Varying a nanobody against Staphylococcus aureus SigS

The nanobody covers a mostly helical surface of the RNA polymerase sigma factor SigS from Staphylococcus aureus, where exposed aliphatic side chains lie among tyrosines and charged residues. The structures and outcomes described here are all computed, with no binding measured.

Target sequence: MKFNDVYNKHHKIIHHLLKKYNISYNYDEYYQLLLIKMWQLSQIYKPSSKQSLSSFLFTRLNFYLIDLFRQQNQLKDVILCENNSPTLTEQPTYFNEHDLRLQDIFKLLNQRERLWLKLYLEGYKQFEIAEIMSLSLSTIKLIKMSVKRKCQHNFN

Starting nanobody: QLQLVESGGGLVQAGGSMRLSCAASGTIINYAMGWHRQAPGKQRELVAKIVGEDPLYDDSVKGRFTISRDNTKNTVYLQMNSLKVEDTAVYYCAAVNLRNVGQHYWGQGTQVTVSS

Computed backbone of the complex, before any changes:
């Protein structure tokens, strides 16, 4: 497959995923990471598989983005559930399950917690989040603990 | 490097409304923009912040104040409704660079006086 053909047909998957996780402050950086990964995935896709290329790309890009959150922010299973959701990535209809959990978490959060979570997911360190929000580090720690409790409560 | 100039302050009666503006000397799209205030004898405190399109308010102003931004005009607004005497302060515009979080800018301040 040629890169331009993959991009022209599937680039909207990247926009959808970044919107799904409320990525807005470092959008260009995450867009480029997902674009590179989408190209790599398109090179290993087997047309004889049970999944369409679109479904394959969406599923693998979604889990790649989740893995980036874990690595960059040391998420420690707070928000995306410390469950076995990655083991379900081979299923054709996986999209709805992940969307509901993230949207449900954001609905439970107050304004401070939502902003904190968006910044955290985009890779800002806690002291940077404190500067951006004009709050103390101790307040940021309390917000983080509140978000963690709300996430664990809804998935356990 | 980024210059911030506040305007729109003045005298207003309690229960009234006022709109503050903060004009920036350059593009603000990559900045977290905010309003702080300092009443006589008190510490400067956060009033409102807008990060991208996401606002954050101090509890004392929630529901009465609205922060907004116009990135095409490089301007940030604070719409203040149902003003109270306790809102009397110097209001400062502030910016934090989202691409270099240690970089902060402040305006000169504009006086808001709410009379009973």
């Amino acid at each position: 497959m040629k890169f331009n053909d993959v991009y022209n047909k599937h680039h909207k998957i990247i926009h959808h995923l970044l919107k799904k996780y409320n990525i807005s402050y470092n959008y260009d950086e995450y867009y480029q990471l997902l674009l590179i990964k989408m190209w790599q995935l398109s090179q290993i896709y087997k047309p004889s598989s049970k999944q369409s290329l679109s479904s394959f790309l969406f599923t693998r890009l979604n889990f790649y983005l989740i893995d980036l959150f874990r690595q960059q922010n040391q998420l420690k299973d707070v928000i995306l559930c410390e469950n076995n959701s990655p083991t379900l990535t081979e299923q054709p209809t996986y999209f709805n399950e992940h969307d509901l959990r993230l949207q449900d978490i954001f609905k439970l959060l107050n304004q401070r917690e939502r902003l904190w979570l968006k910044l955290y997911l985009e890779g800002y360190k806690q002291f940077e989040i404190a500067e951006i929000m004009s709050l103390s580090l101790s307040t940021i720690k309390l917000i983080k603990m509140s978000v963690k409790r709300k996430c664990q409560h809804n998935f356990n | 490097q980024l210059q911030l100039v506040e305007s729109g302050g003045g005298l207003v009666q309690a229960g009234g409304s006022m709109r503050l503006s903060c004009a920036a000397s350059g593009t603000i799209i990559n900045y977290a923009m905010g309003w702080h205030r300092q009443a006589p004898g008190k510490q400067r405190e956060l009033v409102a912040k807008i990060v991208g399109e996401d606002p954050l308010y101090d509890d004392s102003v929630k529901g009465r104040f609205t922060i907004s931004r116009d990135n095409t005009k490089n301007t940030v607004y604070l719409q203040m409704n149902s003003l109270k005497v306790e809102d009397t302060a110097v209001y400062y515009c502030a910016a934090v660079n989202l691409r270099n979080v240690g970089q902060h800018y402040w305006g000169q301040g504009t006086q808001v006086t709410v009379s009973s």

Numbering is sequential along each chain, without an antibody scheme. At the start, the binder's CDR2 lies over target Leu115, Ile132 and Met133 and reaches Lys118, while CDR3 meets target Tyr124, Glu131 and Ile132. Each variant is built on, and compared with, the best design so far, called the template.

1. P55T and V96I come together. In CDR2, the Pro55 backbone hydrogen-bonds to target Gln111; in CDR3, Val96 grazes target Glu131 and Ile132. The pair is predicted to be beneficial and becomes the template. Thr55 only brushes Gln111, but Ile96 now rests against Ile132. Better hydrophobic coverage may help, although neither change is tested alone.

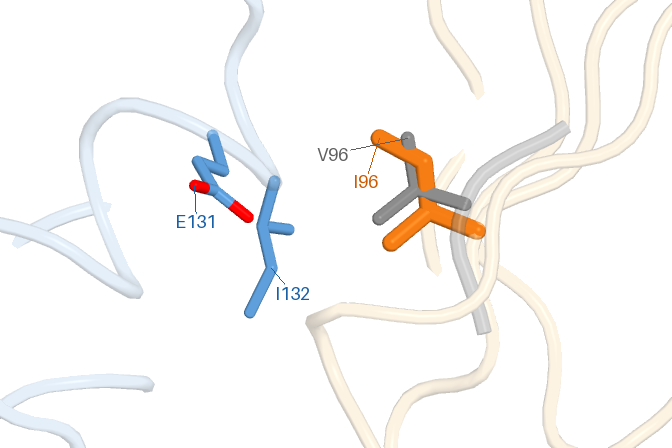
V96I beside target Glu131 and Ile132, with the old side chain gray, the new one orange and target residues blue. These views use one predicted model apiece and draw its polar contacts as dashes; the discussion ignores those that don't recur across predictions.

2. H104Q replaces a CDR3 histidine that hydrogen-bonds to target Glu131. The change is predicted to be neutral, so the template stays. Glutamine makes the same bond, suggesting that the ring is dispensable.

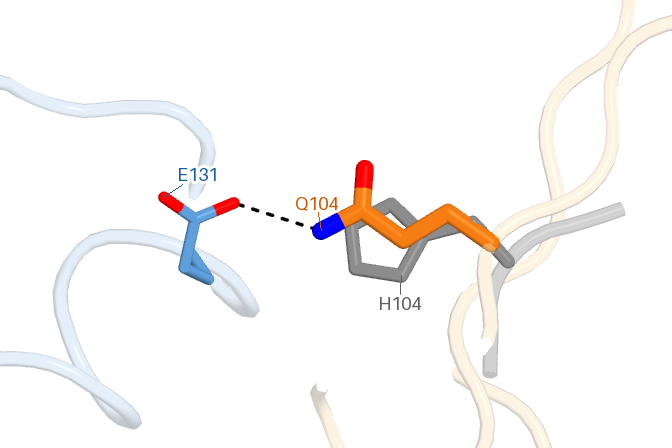
H104Q beside target Glu131.

3. D54Y removes a CDR2 aspartate that forms a salt bridge with target Lys118, hydrogen-bonds to Tyr25 and touches Leu115. It is predicted to diminish binding slightly and is dropped. The tyrosine lies against target Arg114, Leu115 and Lys118 and hydrogen-bonds to Asn22, which probably falls just short of replacing the charge pair.

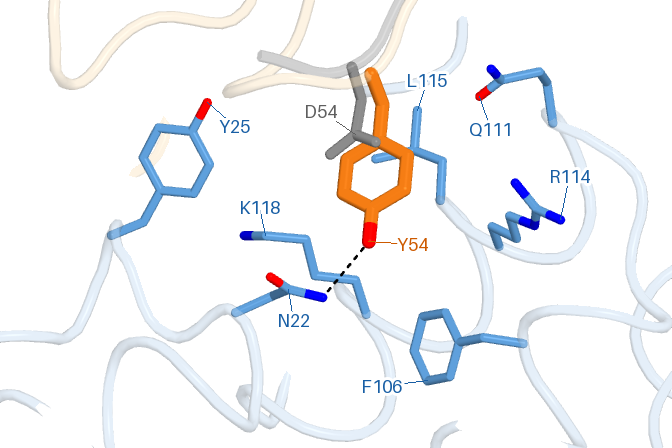
D54Y among target Asn22, Tyr25, Arg114, Leu115 and Lys118.

4. D54K and V101R replace that same aspartate and a CDR3 valine nestled against target Tyr124, Glu128, Glu131 and Ile132. Predicted to be strongly deleterious, the pair is discarded. The binder cannot be placed reliably, so its new contacts are unknown. Lysine may repel target Lys118, and arginine may be too large for the valine's site, but their effects cannot be separated.

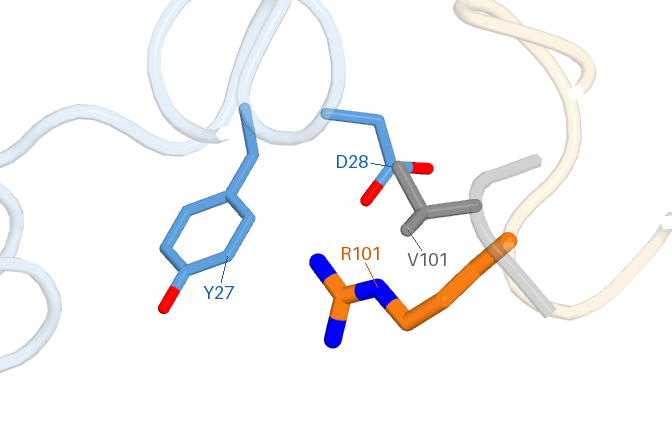
V101R with target Tyr27 and Asp28, the old binder superposed on the new pose.

5. H104N returns to the histidine that bonds to target Glu131. The predicted effect is neutral, leaving the template as it is. Asparagine also keeps the hydrogen bond, so several polar side chains appear to serve equally here.

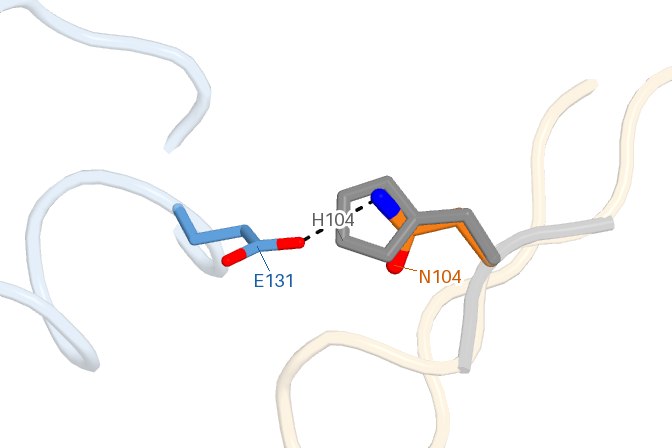
H104N beside target Glu131.

6. V51A shortens a CDR2 valine in contact with target Tyr25, Leu115 and Ile132. This is predicted to be slightly deleterious, and valine stays. Alanine holds on to Tyr25 but no longer reaches Leu115 or Ile132, and that lost hydrophobic contact is the likely cost.

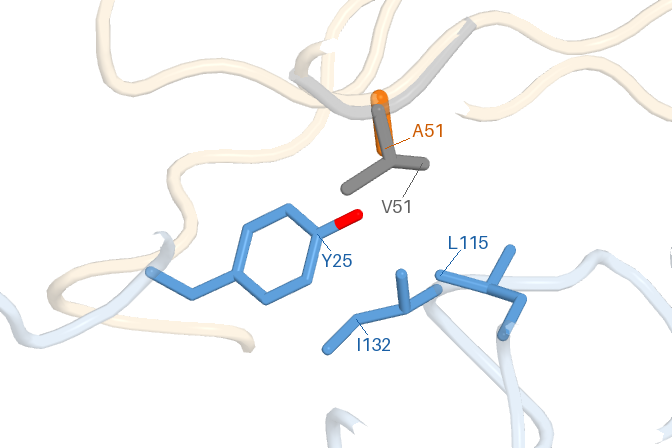
V51A with target Tyr25, Leu115 and Ile132.

7. A32W enlarges a CDR1 alanine that just reaches target Ile132. It is predicted to diminish binding greatly and is not kept. Tryptophan contacts target Leu115, Leu119 and Ile132, but the binder shifts and its Val51 loses hold of target Tyr25, Leu115 and Ile132. The indole seems to crowd CDR2 off the surface it was covering.

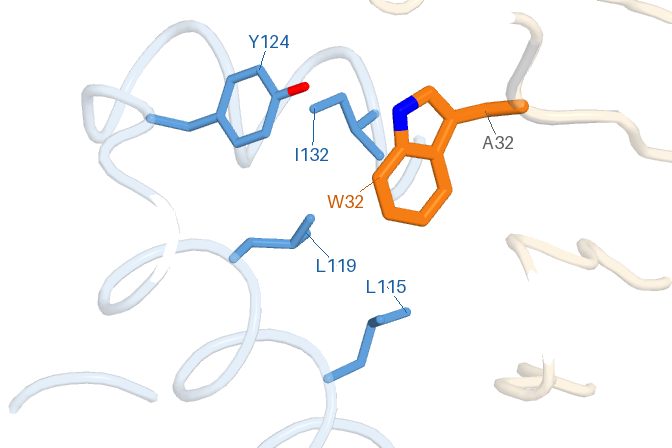
A32W with target Leu115, Leu119, Tyr124 and Ile132, the old binder superposed on the new pose.

8. T55S accompanies L98R. Thr55 skims target Gln111, while Leu98 in CDR3 leans on target Tyr25 and Ile132 and bonds through its backbone to Tyr124. The variant is predicted to be deleterious and is set aside. Ser55 remains peripheral; Arg98 keeps the backbone bond and pairs with target Glu122 but gives up the leucine's packing. That trade plausibly explains the result, though the serine may contribute.

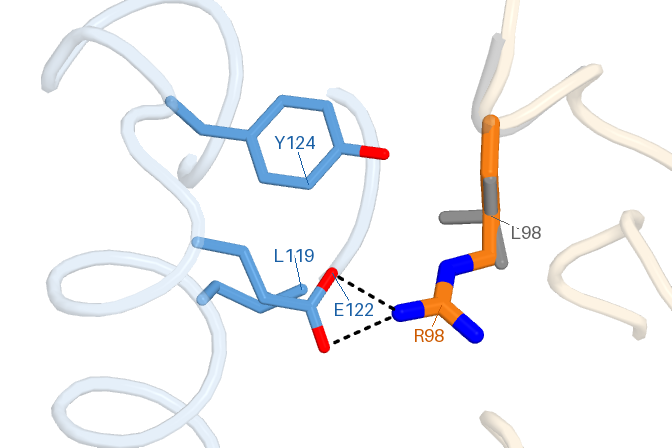
L98R with target Leu119, Glu122 and Tyr124, the old binder superposed on the new pose.

9. L56I moves the branch point of a CDR2 side chain lying against target Gln111, Arg112, Leu115 and Met133. It is predicted to boost binding slightly and enters the template. Isoleucine touches the same residues, so the contacts do not explain the gain.

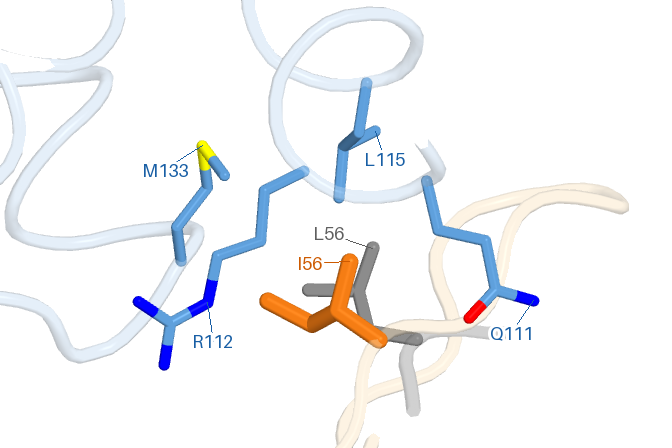
L56I with target Gln111, Arg112, Leu115 and Met133.

10. G102R adds a side chain at a CDR3 position with no persistent target contact. The change is predicted to be slightly beneficial and is carried forward. Arg102 forms a salt bridge with target Asp77, and binder Arg99 gains a bond to the backbone of target Tyr21. Extending the interface may account for the modest benefit.

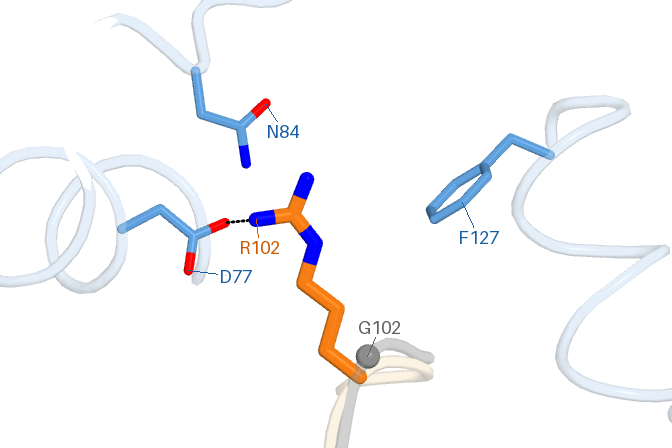
G102R with target Asp77, Asn84 and Phe127.

11. N30Y is combined with I96L. Asn30 in CDR1 touches target Tyr21 and hydrogen-bonds to Asn22, while Ile96 sits on target Ile132. Together they are predicted to diminish binding, and the template stands. Tyr30 keeps both neighbors but loses the hydrogen bond; Leu96 contacts target Glu131 as well as Ile132. The missing bond is a possible cause, although the leucine's shape could also matter.

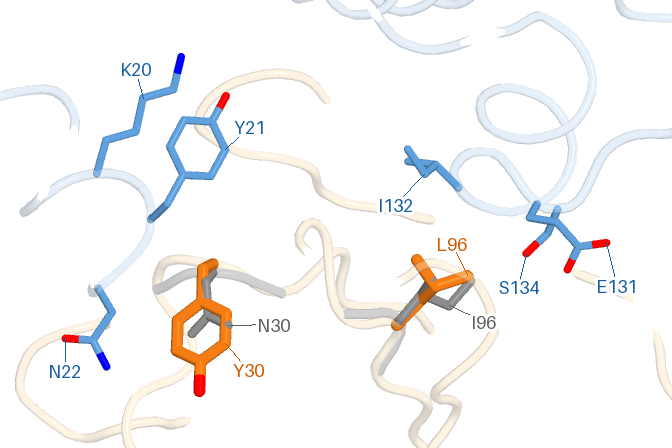
N30Y and I96L with target Tyr21, Asn22, Glu131 and Ile132.

12. I56L restores the original leucine where isoleucine meets target Gln111, Arg112, Leu115 and Met133. The reversal is predicted to be neutral, so Ile56 remains. Leucine here retains only Gln111 and Arg112 without evident penalty, suggesting that isoleucine's advantage is marginal.

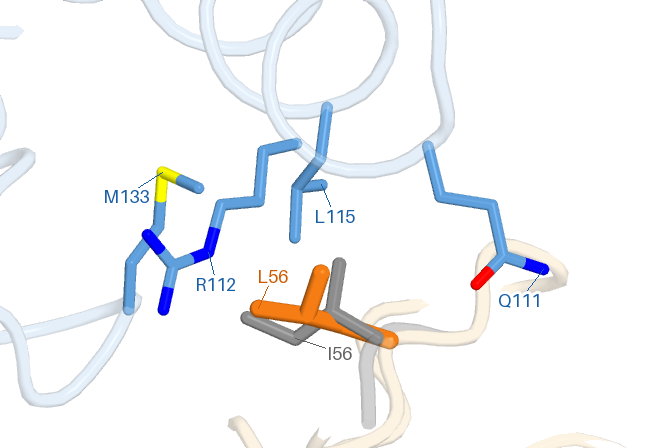
I56L with target Gln111, Arg112, Leu115 and Met133.

13. I96T and N97S alter neighbors in CDR3: Ile96 contacts target Ile132, and Asn97 has no lasting partner. The pair is predicted to be neutral and is not adopted. Thr96 only grazes target Glu131 and Ile132, and Ser97 stays unengaged. New contacts elsewhere, including binder Leu98 against target Tyr21, may compensate, or close packing at position 96 may matter little.

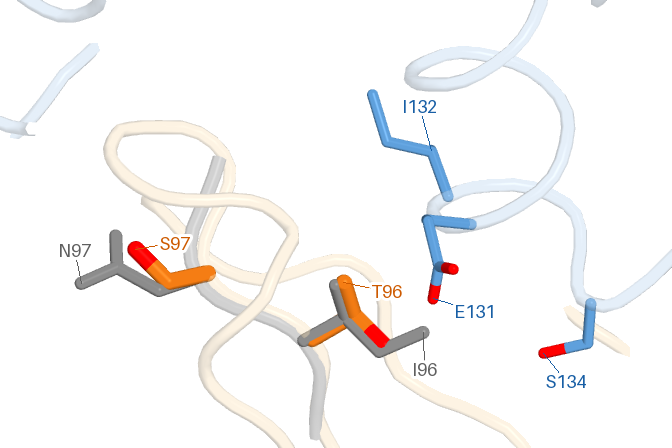
I96T and N97S with target Glu131, Ile132 and Ser134.

14. R102Y replaces the arginine paired with target Asp77. Predicted binding is essentially unchanged, and the template keeps arginine. Tyrosine instead lies against target Phe127 and Glu131, so this position can apparently exchange a salt bridge for packing.

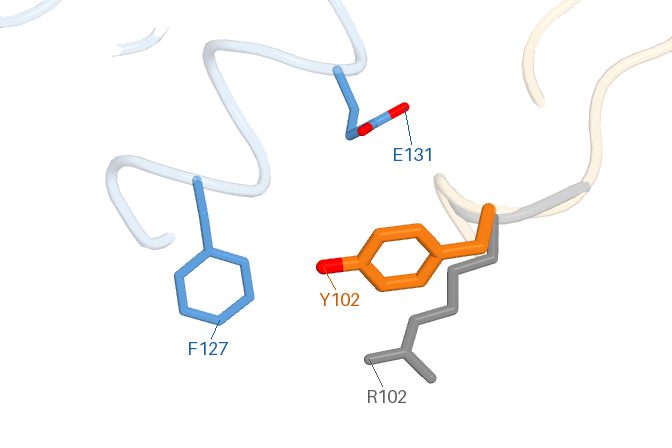
R102Y with target Phe127 and Glu131, the old binder superposed on the new pose.

15. I29S is paired with I56L. Ile29 in CDR1 brushes target Lys19 and Lys20, and Ile56 covers target Gln111, Arg112, Leu115 and Met133. The combination is predicted to be neutral, and neither change is kept. Ser29 lightly meets target Lys20 and Asn22, while Leu56 holds only Arg112. Position 29 is probably too peripheral to count for much.

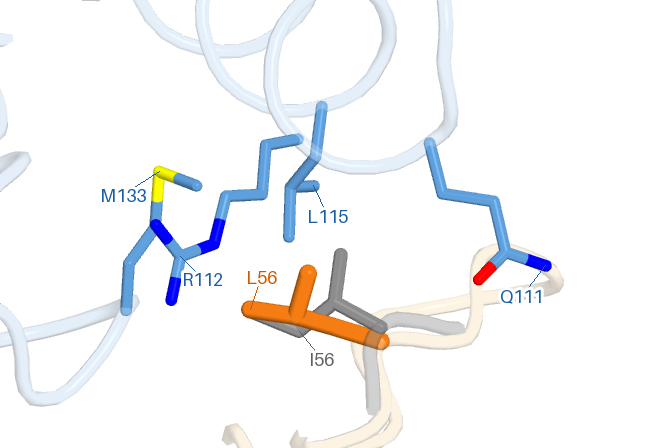
I56L beside target Gln111, Arg112, Leu115 and Met133.

16. K49Y replaces a CDR2 lysine that lies along target Ile132 and Met133 and hydrogen-bonds to Ser134 and the Ile132 backbone. It is predicted to be strongly deleterious and is rejected. The binder adopts a different pose, with Tyr49 against target Gln32 and Leu35. A rigid ring presumably cannot reproduce the lysine's combination of a flexible stem and a hydrogen-bonding tip.

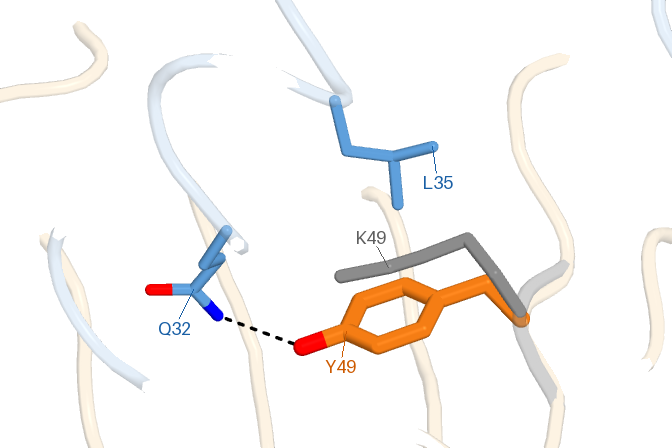
K49Y with target Gln32 and Leu35, the old binder superposed on the new pose.

The best design is variant 10, which carries P55T, L56I, V96I and G102R. It is predicted to bind far better than the starting nanobody, and its interface is modelled with confidence.

Final sequence: QLQLVESGGGLVQAGGSMRLSCAASGTIINYAMGWHRQAPGKQRELVAKIVGEDTIYDDSVKGRFTISRDNTKNTVYLQMNSLKVEDTAVYYCAAINLRNVRQHYWGQGTQVTVSS

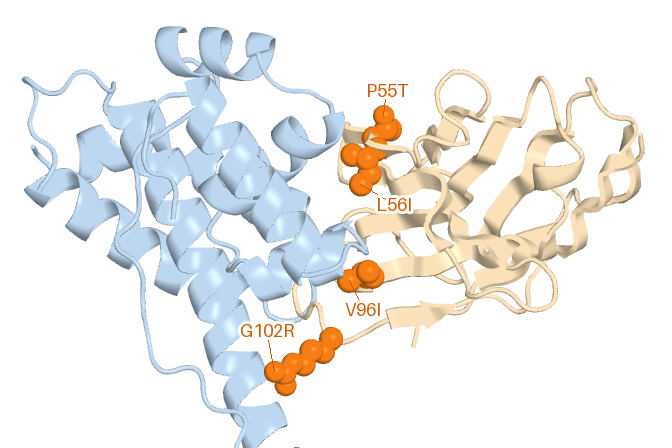
The final complex, with the target pale blue, the binder pale orange and side chains that differ from the start as orange spheres.

The predictions favor a binder that covers target Leu115, Ile132 and Met133 with medium-sized aliphatic side chains: Val51 and isoleucine or leucine at 56 in CDR2, with Ile96, Leu98 and Val101 in CDR3. Those CDR3 positions are varied only in pairs, and threonine appears tolerable at 96.

Around this patch, they favor binder Lys49 bonding to target Ser134 and the Ile132 backbone, an acidic residue at 54 facing target Lys118, and possibly Asn30 bonding to target Asn22. Binder position 102 accepts arginine or tyrosine, and 104 accepts histidine, glutamine or asparagine opposite target Glu131. The predictions argue against a bulky ring at binder position 32 or 49, trimming Val51, and removing the negative charge at 54. More tentatively, they disfavor arginine in place of Leu98 or Val101.